Client: The target is a leucine rich repeat protein from Treponema: MPGCFEGCTKLTAATLKCNYNPAVLYGDVTAFKDVFKGCTSLKNNSVKVPAAQVAAYKAGAGTMGANENWFAAE

The starting minibinder is: GLPVYTVRVKGVKVKLKGFSSAAVEKFATRVRALVDSGKAKSKEALMAAALAIIVKTADEIGEPVEAVLELTDDEVDLEVKEEEEAS

Predicted complex (target, then binder):
């Protein structure tokens, strides 16, 4: 895959204590667009979200530029 | 251990582990500009934009970071605190 040696990101883990809500806008796009784009140092289960929201975050992974497998329950 | 900073702004609380004080200051400056722009119409929008700023700041400065973002009910304009104490 191109880009792995160009865009080494430093975010290694995240916890998001909020619901995924793609209807919330920043400008004319979802506020969540591309928020994890280029986060190549995140691993499976490294992005913790509320347990009830895991499915929603996985479904939104493409919009966020994320891998769906990064999301796991707190 | 690694320094831990807490940034509170307009119903969003951000905990940053690994950032230097310079990286936190750059993040806080960018978040203030975001709030002043008025483009974040909700604390959810602000939190999502703050996450994007964390990612960009970490990449630009080259500092690893772990982040916790939480929606809160407070209306603190902008507060940065270093947290060195463990309970």
């Amino acid at each position: 895959m191109p880009g792995c040696f160009e865009g080494c990101t430093k975010l290694t883990a995240a916890t998001l204590k909020c619901n995924y809500n793609p209807a919330v806008l920043y400008g004319d796009v979802t506020a969540f667009k591309d928020v994890f784009k280029g986060c190549t140092s995140l691993k499976n289960n490294s992005v913790k979200v509320p347990a009830a929201q895991v499915a929603a975050y996985k479904a939104g992974a493409g919009t966020m530029g994320a891998n769906e497998n990064w999301f796991a329950a707190e | 251990g690694l320094p831990v900073y807490t940034v509170r702004v307009k119903g969003v609380k951000v905990k940053l582990k690994g950032f230097s004080s310079a990286a936190v200051e750059k993040f806080a400056t960018r978040v203030r500009a975001l709030v002043d722009s008025g483009k974040a119409k909700s604390k959810e929008a602000l939190m999502a934009a703050a996450l994007a700023i964390i990612v960009k700041t970490a990449d630009e400065i080259g500092e690893p970071v772990e982040a916790v973002l939480e929606l809160t009910d407070d209306e603190v304009d902008l507060e940065v605190k270093e947290e060195e104490e463990a309970s």

Consultant: Every structure and binding outcome here is a computed prediction, not a measurement.

Client: With the starting design as the template, does changing leucine 51 to methionine and aspartate 59 to tyrosine make a better binder?

Consultant: No, it is predicted to be worse. In the binder's second helix, Leu51 packs against target Leu16, Val35 and Phe36, while methionine keeps only Phe36. Tyr59 meets target Gly7, where aspartate grazes Cys8 and Thr9. Branched leucine may fill the hydrophobic patch better, though either change could be responsible.

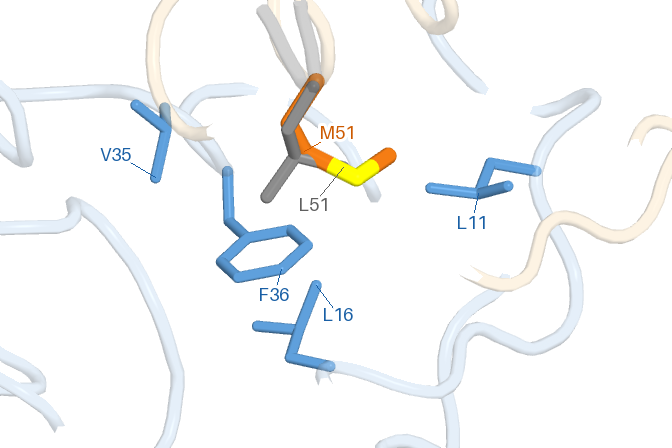
Leucine 51 to methionine near target Leu16, Val35 and Phe36, with the old side chain gray, the new one orange and target residues blue. Each close-up shows one of several predicted models, with close polar atoms joined by dashes; a bond that most other predictions lack is treated as absent in the text.

Client: Does the mutant with lysine 39 to leucine and alanine 67 to valine gain or lose affinity?

Consultant: Neither, as modelled, so the template stays. Either residue at loop position 39 rests against target Tyr26. In the binder's third strand, Val67 keeps the backbone hydrogen bonds to target Ala13 and Thr15 and adds contact with Leu11 and Ala14, without evident benefit.

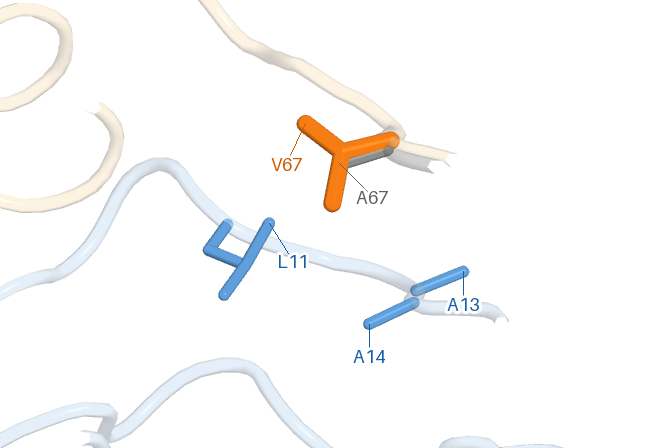
Alanine 67 to valine near target Leu11, Ala13 and Ala14.

Client: What would you expect leucine 34 to isoleucine and valine 68 to glutamate to do to binding?

Consultant: Probably nothing, so neither is kept. Position 34, in the first helix, still touches target Tyr26. Glu68 retains the strand's contacts with target Thr15 and Lys17 and forms a salt bridge with that lysine. The cost of shedding water from the charges may offset their attraction.

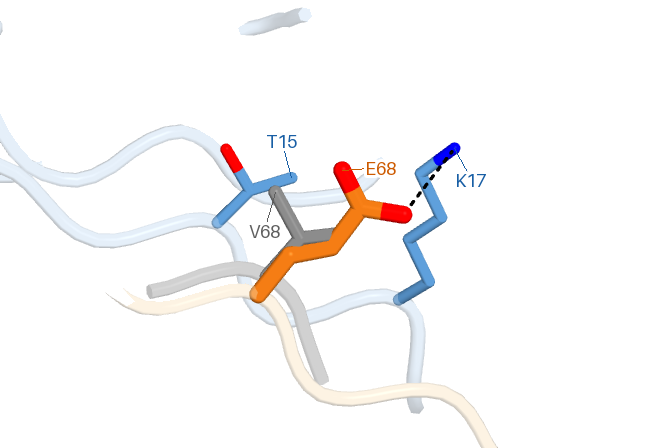
Valine 68 to glutamate beside target Thr15 and Lys17.

Client: Is glycine 62 to aspartate with valine 68 to tyrosine predicted to strengthen or weaken binding?

Consultant: Neither; predicted binding stays about the same, and the template stands. Loop residue Asp62 adds a backbone hydrogen bond to target Lys10, which glycine only brushes. Tyr68 lies against target Thr15 and Lys17, as valine and glutamate do, suggesting a tolerant position.

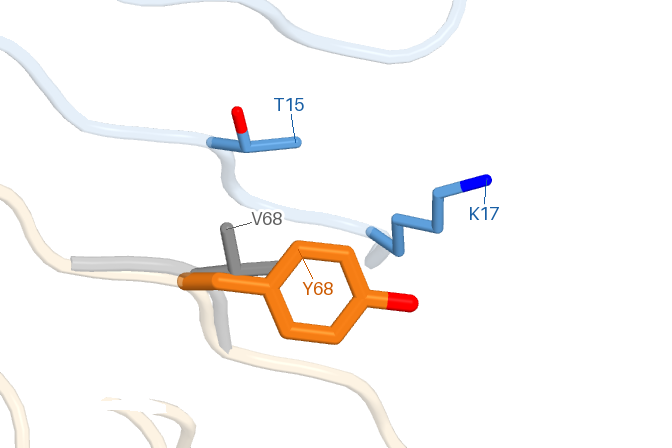
Valine 68 to tyrosine beside target Thr15 and Lys17.

Client: Up, down or flat: how do valine 55 to isoleucine and proline 64 to lysine affect binding?

Consultant: Up, in the prediction, and this mutant becomes the template. In the second helix, Val55 touches target Cys39, while the longer isoleucine also reaches Cys8 and Leu11. Loop residue Lys64 settles against target Lys10 and Thr12, where proline hardly reaches Lys10. Either closer fit could explain the gain.

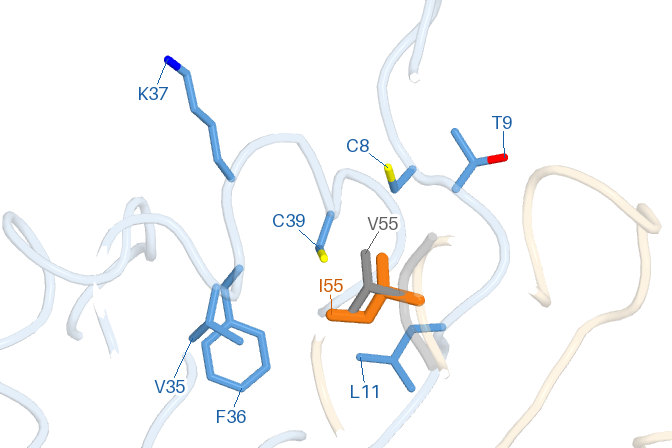
Valine 55 to isoleucine among target Cys8, Leu11 and Cys39.

Client: Does changing lysine 39 to proline and isoleucine 55 to valine improve the binder?

Consultant: No, it is predicted to be much the same, so the template keeps Lys39 and Ile55. Pro39 still meets target Tyr26, and Val55 holds target Cys8 and Leu11 but loses Cys39. This hints that Lys64 contributes to the previous gain, though Pro39 clouds the comparison.

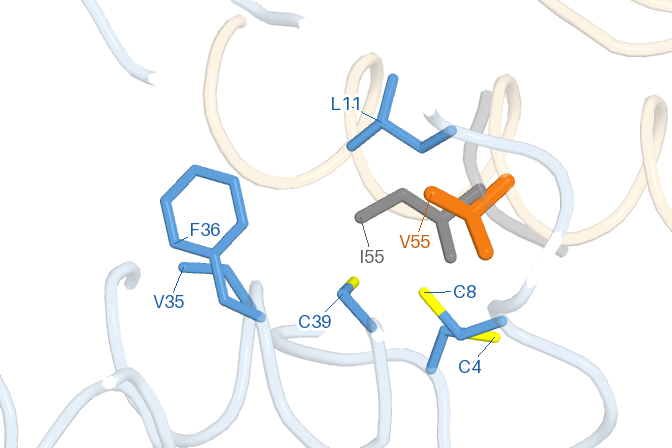
Isoleucine 55 to valine among target Cys8, Leu11 and Cys39.

Client: Is affinity gained or lost with glutamate 66 to asparagine and alanine 67 to glycine?

Consultant: A great deal is lost, by prediction. Asn66 still touches target Ala13, but Gly67 loses its backbone bond to that residue. Binder Ile55 and Ala58 also part from target Cys39 and Lys10, respectively. Flexible glycine may loosen the strand pairing, although its effect is not isolated.

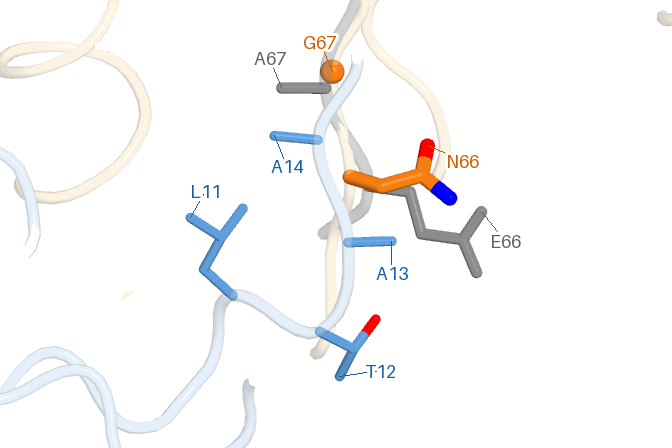
Glutamate 66 to asparagine and alanine 67 to glycine along target Leu11 to Ala14.

Client: What should aspartate 59 to histidine and glutamate 66 to aspartate do to binding?

Consultant: Probably weaken it. His59, on the second helix, touches target Gly7 and hydrogen bonds to the backbone of Glu6, where aspartate makes only glancing contacts. Asp66 stays against target Ala13. These contacts do not explain the predicted loss.

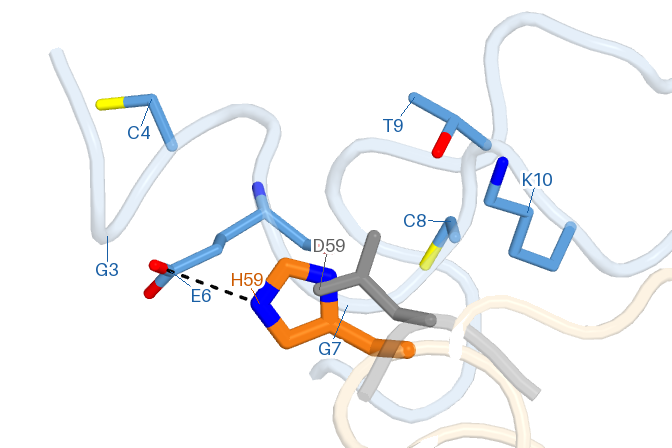
Aspartate 59 to histidine near target Glu6 and Gly7.

Client: Is alanine 67 to valine alone predicted to strengthen or weaken binding?

Consultant: Neither; predicted binding is about level, so alanine stays. Valine again adds contact with target Leu11 and Ala14 while preserving the backbone bonds. The pairing seems to matter more here than extra packing.

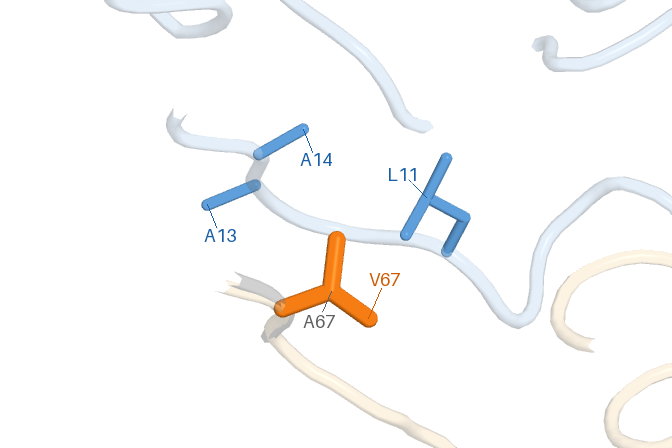
Alanine 67 to valine beside target Leu11, Ala13 and Ala14.

Client: Up, down or flat for alanine 48 to isoleucine?

Consultant: Sharply up, as computed, and it joins the template. Ala48, in the second helix, touches target Ala31 and Phe32; isoleucine also reaches Val35. Binder Met47 and Leu51 gain contact with target Leu16, while binder Leu69 loses it. The larger side chain probably fills hydrophobic space that alanine leaves open.

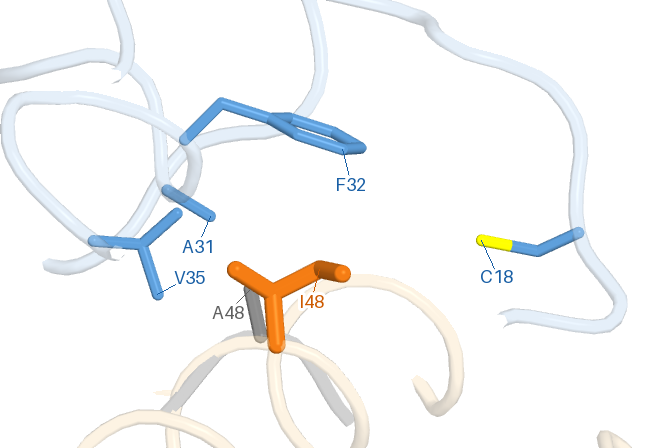
Alanine 48 to isoleucine near target Ala31, Phe32 and Val35.

Client: Do leucine 34 to valine and glutamate 44 to isoleucine make a better binder?

Consultant: Yes, by prediction, and both enter the template. Val34 largely withdraws from target Tyr26. Ile44, on the second helix, keeps target Val24 and adds Phe32, while binder Lys41 gains packing and a backbone bond with target Leu25. A nonpolar residue plausibly suits this patch better than a charge, but neither change is tested alone.

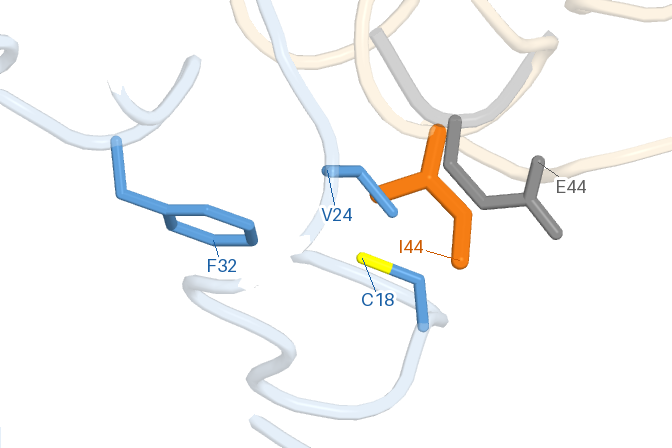
Glutamate 44 to isoleucine near target Cys18, Val24 and Phe32.

Client: Does returning isoleucine 48 to alanine gain or lose affinity?

Consultant: It loses much predicted affinity. Alanine touches target Ala31 and Phe32 but falls short of Val35, and binder Lys41 and Met47 release target Leu25 and Leu16, respectively. Ile48 appears to support the surrounding interface too.

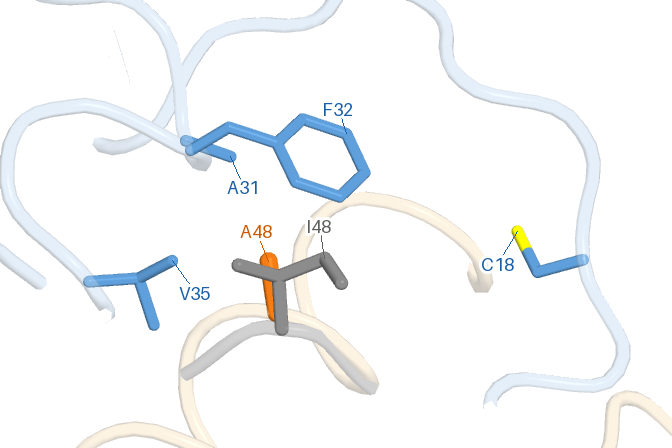
Isoleucine 48 to alanine near target Ala31, Phe32 and Val35.

Client: What do you expect from valine 34 to lysine and alanine 67 to leucine?

Consultant: Probably much weaker binding. Lys34, like valine, only skims target Tyr26. Leu67 keeps the backbone bonds and adds target Leu11 and Ala14, but binder Lys41 loses target Leu25. Leucine may be too bulky, or lysine may unsettle the first helix; the contacts cannot decide.

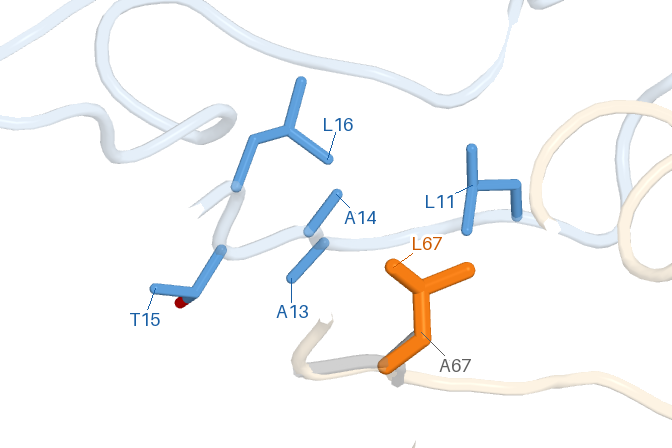
Alanine 67 to leucine beside target Leu11, Ala13, Ala14 and Thr15.

Client: Are valine 34 to tryptophan and valine 65 to aspartate predicted to strengthen or weaken binding?

Consultant: They are predicted to weaken it greatly. Trp34 reaches target Met1 and Tyr26, but loop residue Asp65 loses valine's packing against target Leu11 and its backbone bond with Lys10. Binder Lys39 and Lys41 lose their backbone bonds to the target too. A charge beside target Leu11 may be costly, as may tryptophan's bulk.

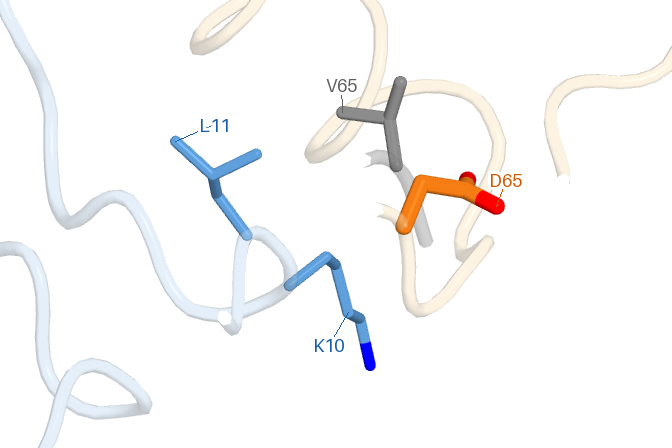
Valine 65 to aspartate beside target Lys10 and Leu11.

Client: Up, down or flat for lysine 56 to serine with leucine 69 to glutamine?

Consultant: Far down, as modelled. Ser56, in the second helix, loses lysine's contact with target Gly3. Gln69 keeps the strand's backbone bonds to target Thr15 and Lys17, but puts a polar group near hydrophobic Leu16. Either could contribute.

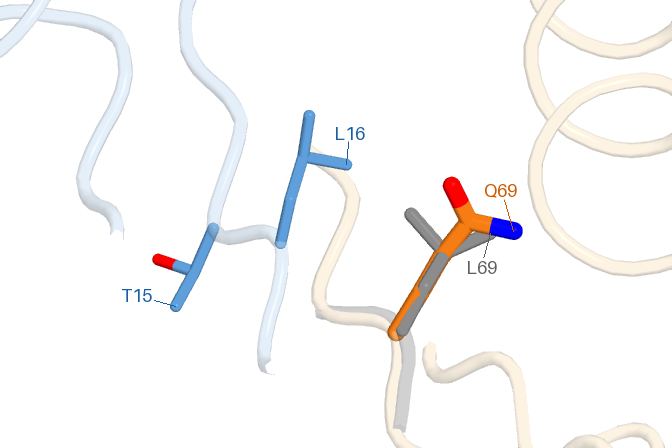
Leucine 69 to glutamine beside target Thr15 and Leu16.

Client: Do aspartate 59 to leucine and glutamate 66 to aspartate improve the binder?

Consultant: No, it is predicted to be worse. Position 59 trades target Cys4 for Gly7, Asp66 keeps target Ala13, and binder Ala52 leaves target Pro2. Both mutants carrying Asp66 fare worse, perhaps because aspartate suits strands poorly, but both also replace Asp59.

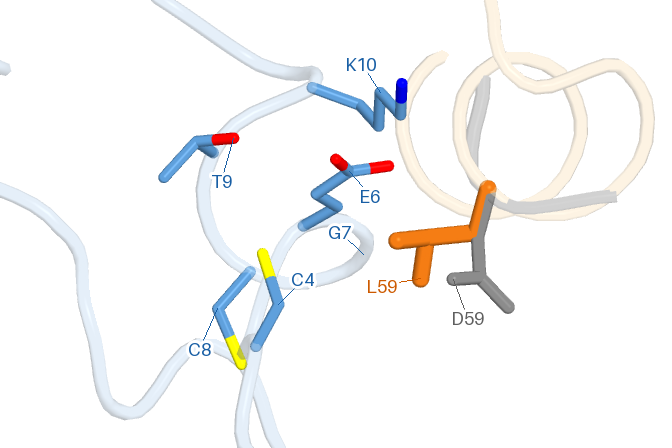
Aspartate 59 to leucine near target Cys4 and Gly7.

Client: Does isoleucine 48 to glycine gain or lose affinity against the template?

Consultant: It loses heavily in the prediction. Glycine scarcely reaches target Phe32 and Val35, which isoleucine packs against, and binder Ile44 and Lys41 lose target Phe32 and Leu25, respectively. As with alanine, unfilled space is the likely cause, and glycine may also destabilize the helix.

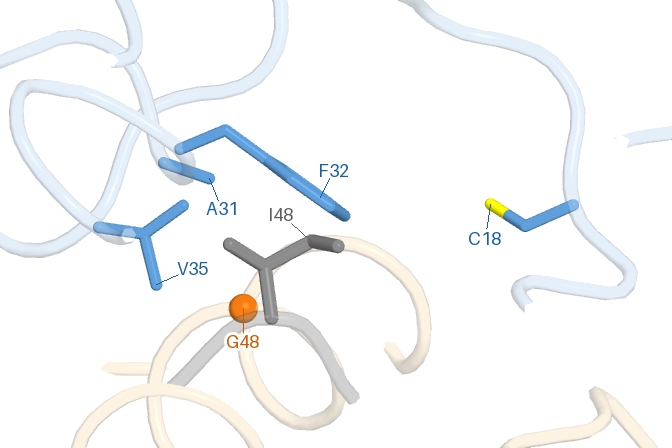
Isoleucine 48 to glycine near target Ala31, Phe32 and Val35.

Client: What would isoleucine 44 to tryptophan and valine 65 to leucine do to binding?

Consultant: They are expected to weaken it greatly. Trp44 keeps target Val24 but exchanges Phe32 for Cys18, Asn19 and Asn21. Leu65 retains its backbone bonds yet loses target Leu11. Both are hydrophobic, so the trouble is probably size or shape at one or both positions.

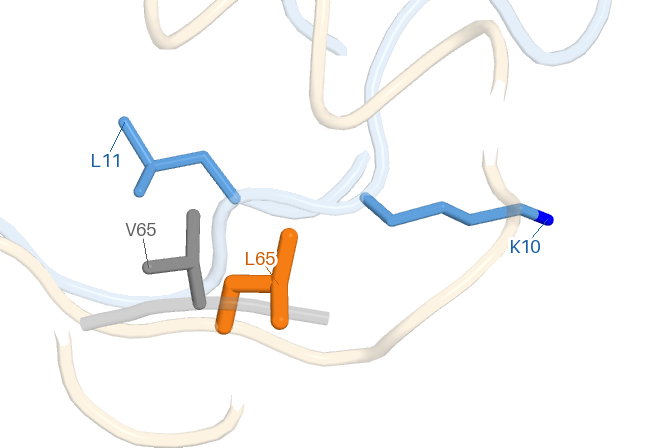
Valine 65 to leucine beside target Lys10 and Leu11.

Client: Which design is best overall?

Consultant: The template carrying leucine 34 to valine, glutamate 44 to isoleucine, alanine 48 to isoleucine, valine 55 to isoleucine and proline 64 to lysine. It is predicted to bind far better than the start, with a confidently modelled interface: GLPVYTVRVKGVKVKLKGFSSAAVEKFATRVRAVVDSGKAKSKIALMIAALAIIIKTADEIGEKVEAVLELTDDEVDLEVKEEEEAS

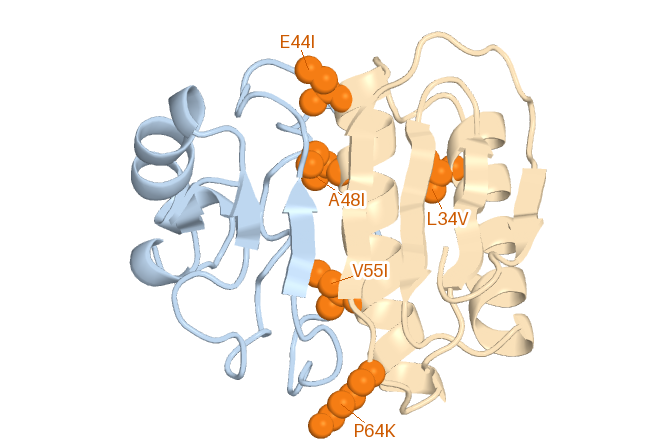
The final complex, with the target pale blue, the binder pale orange and side chains that differ from the start as orange spheres.

Client: What does this target want from a binder?

Consultant: The predictions favor a hydrophobic helix face beside a paired strand. On the helix, the clearest preference is isoleucine at 48, against target Phe32 and Val35. Binder Ile44, Met47, Leu51 and isoleucine or valine at 55 extend that face.

Binder residues 65, 67 and 69 hydrogen bond to the target backbone between Lys10 and Lys17. The favored side chains are valine at 65, alanine or valine at 67 and leucine at 69, while 68 accepts varied chemistry.

Above all, the predictions argue against shrinking position 48. Less certainly, because these changes come in pairs, they disfavor tryptophan at 44, methionine at 51, aspartate or leucine at 65, aspartate at 66, glycine or leucine at 67, glutamine at 69, and replacing Lys56 or Asp59.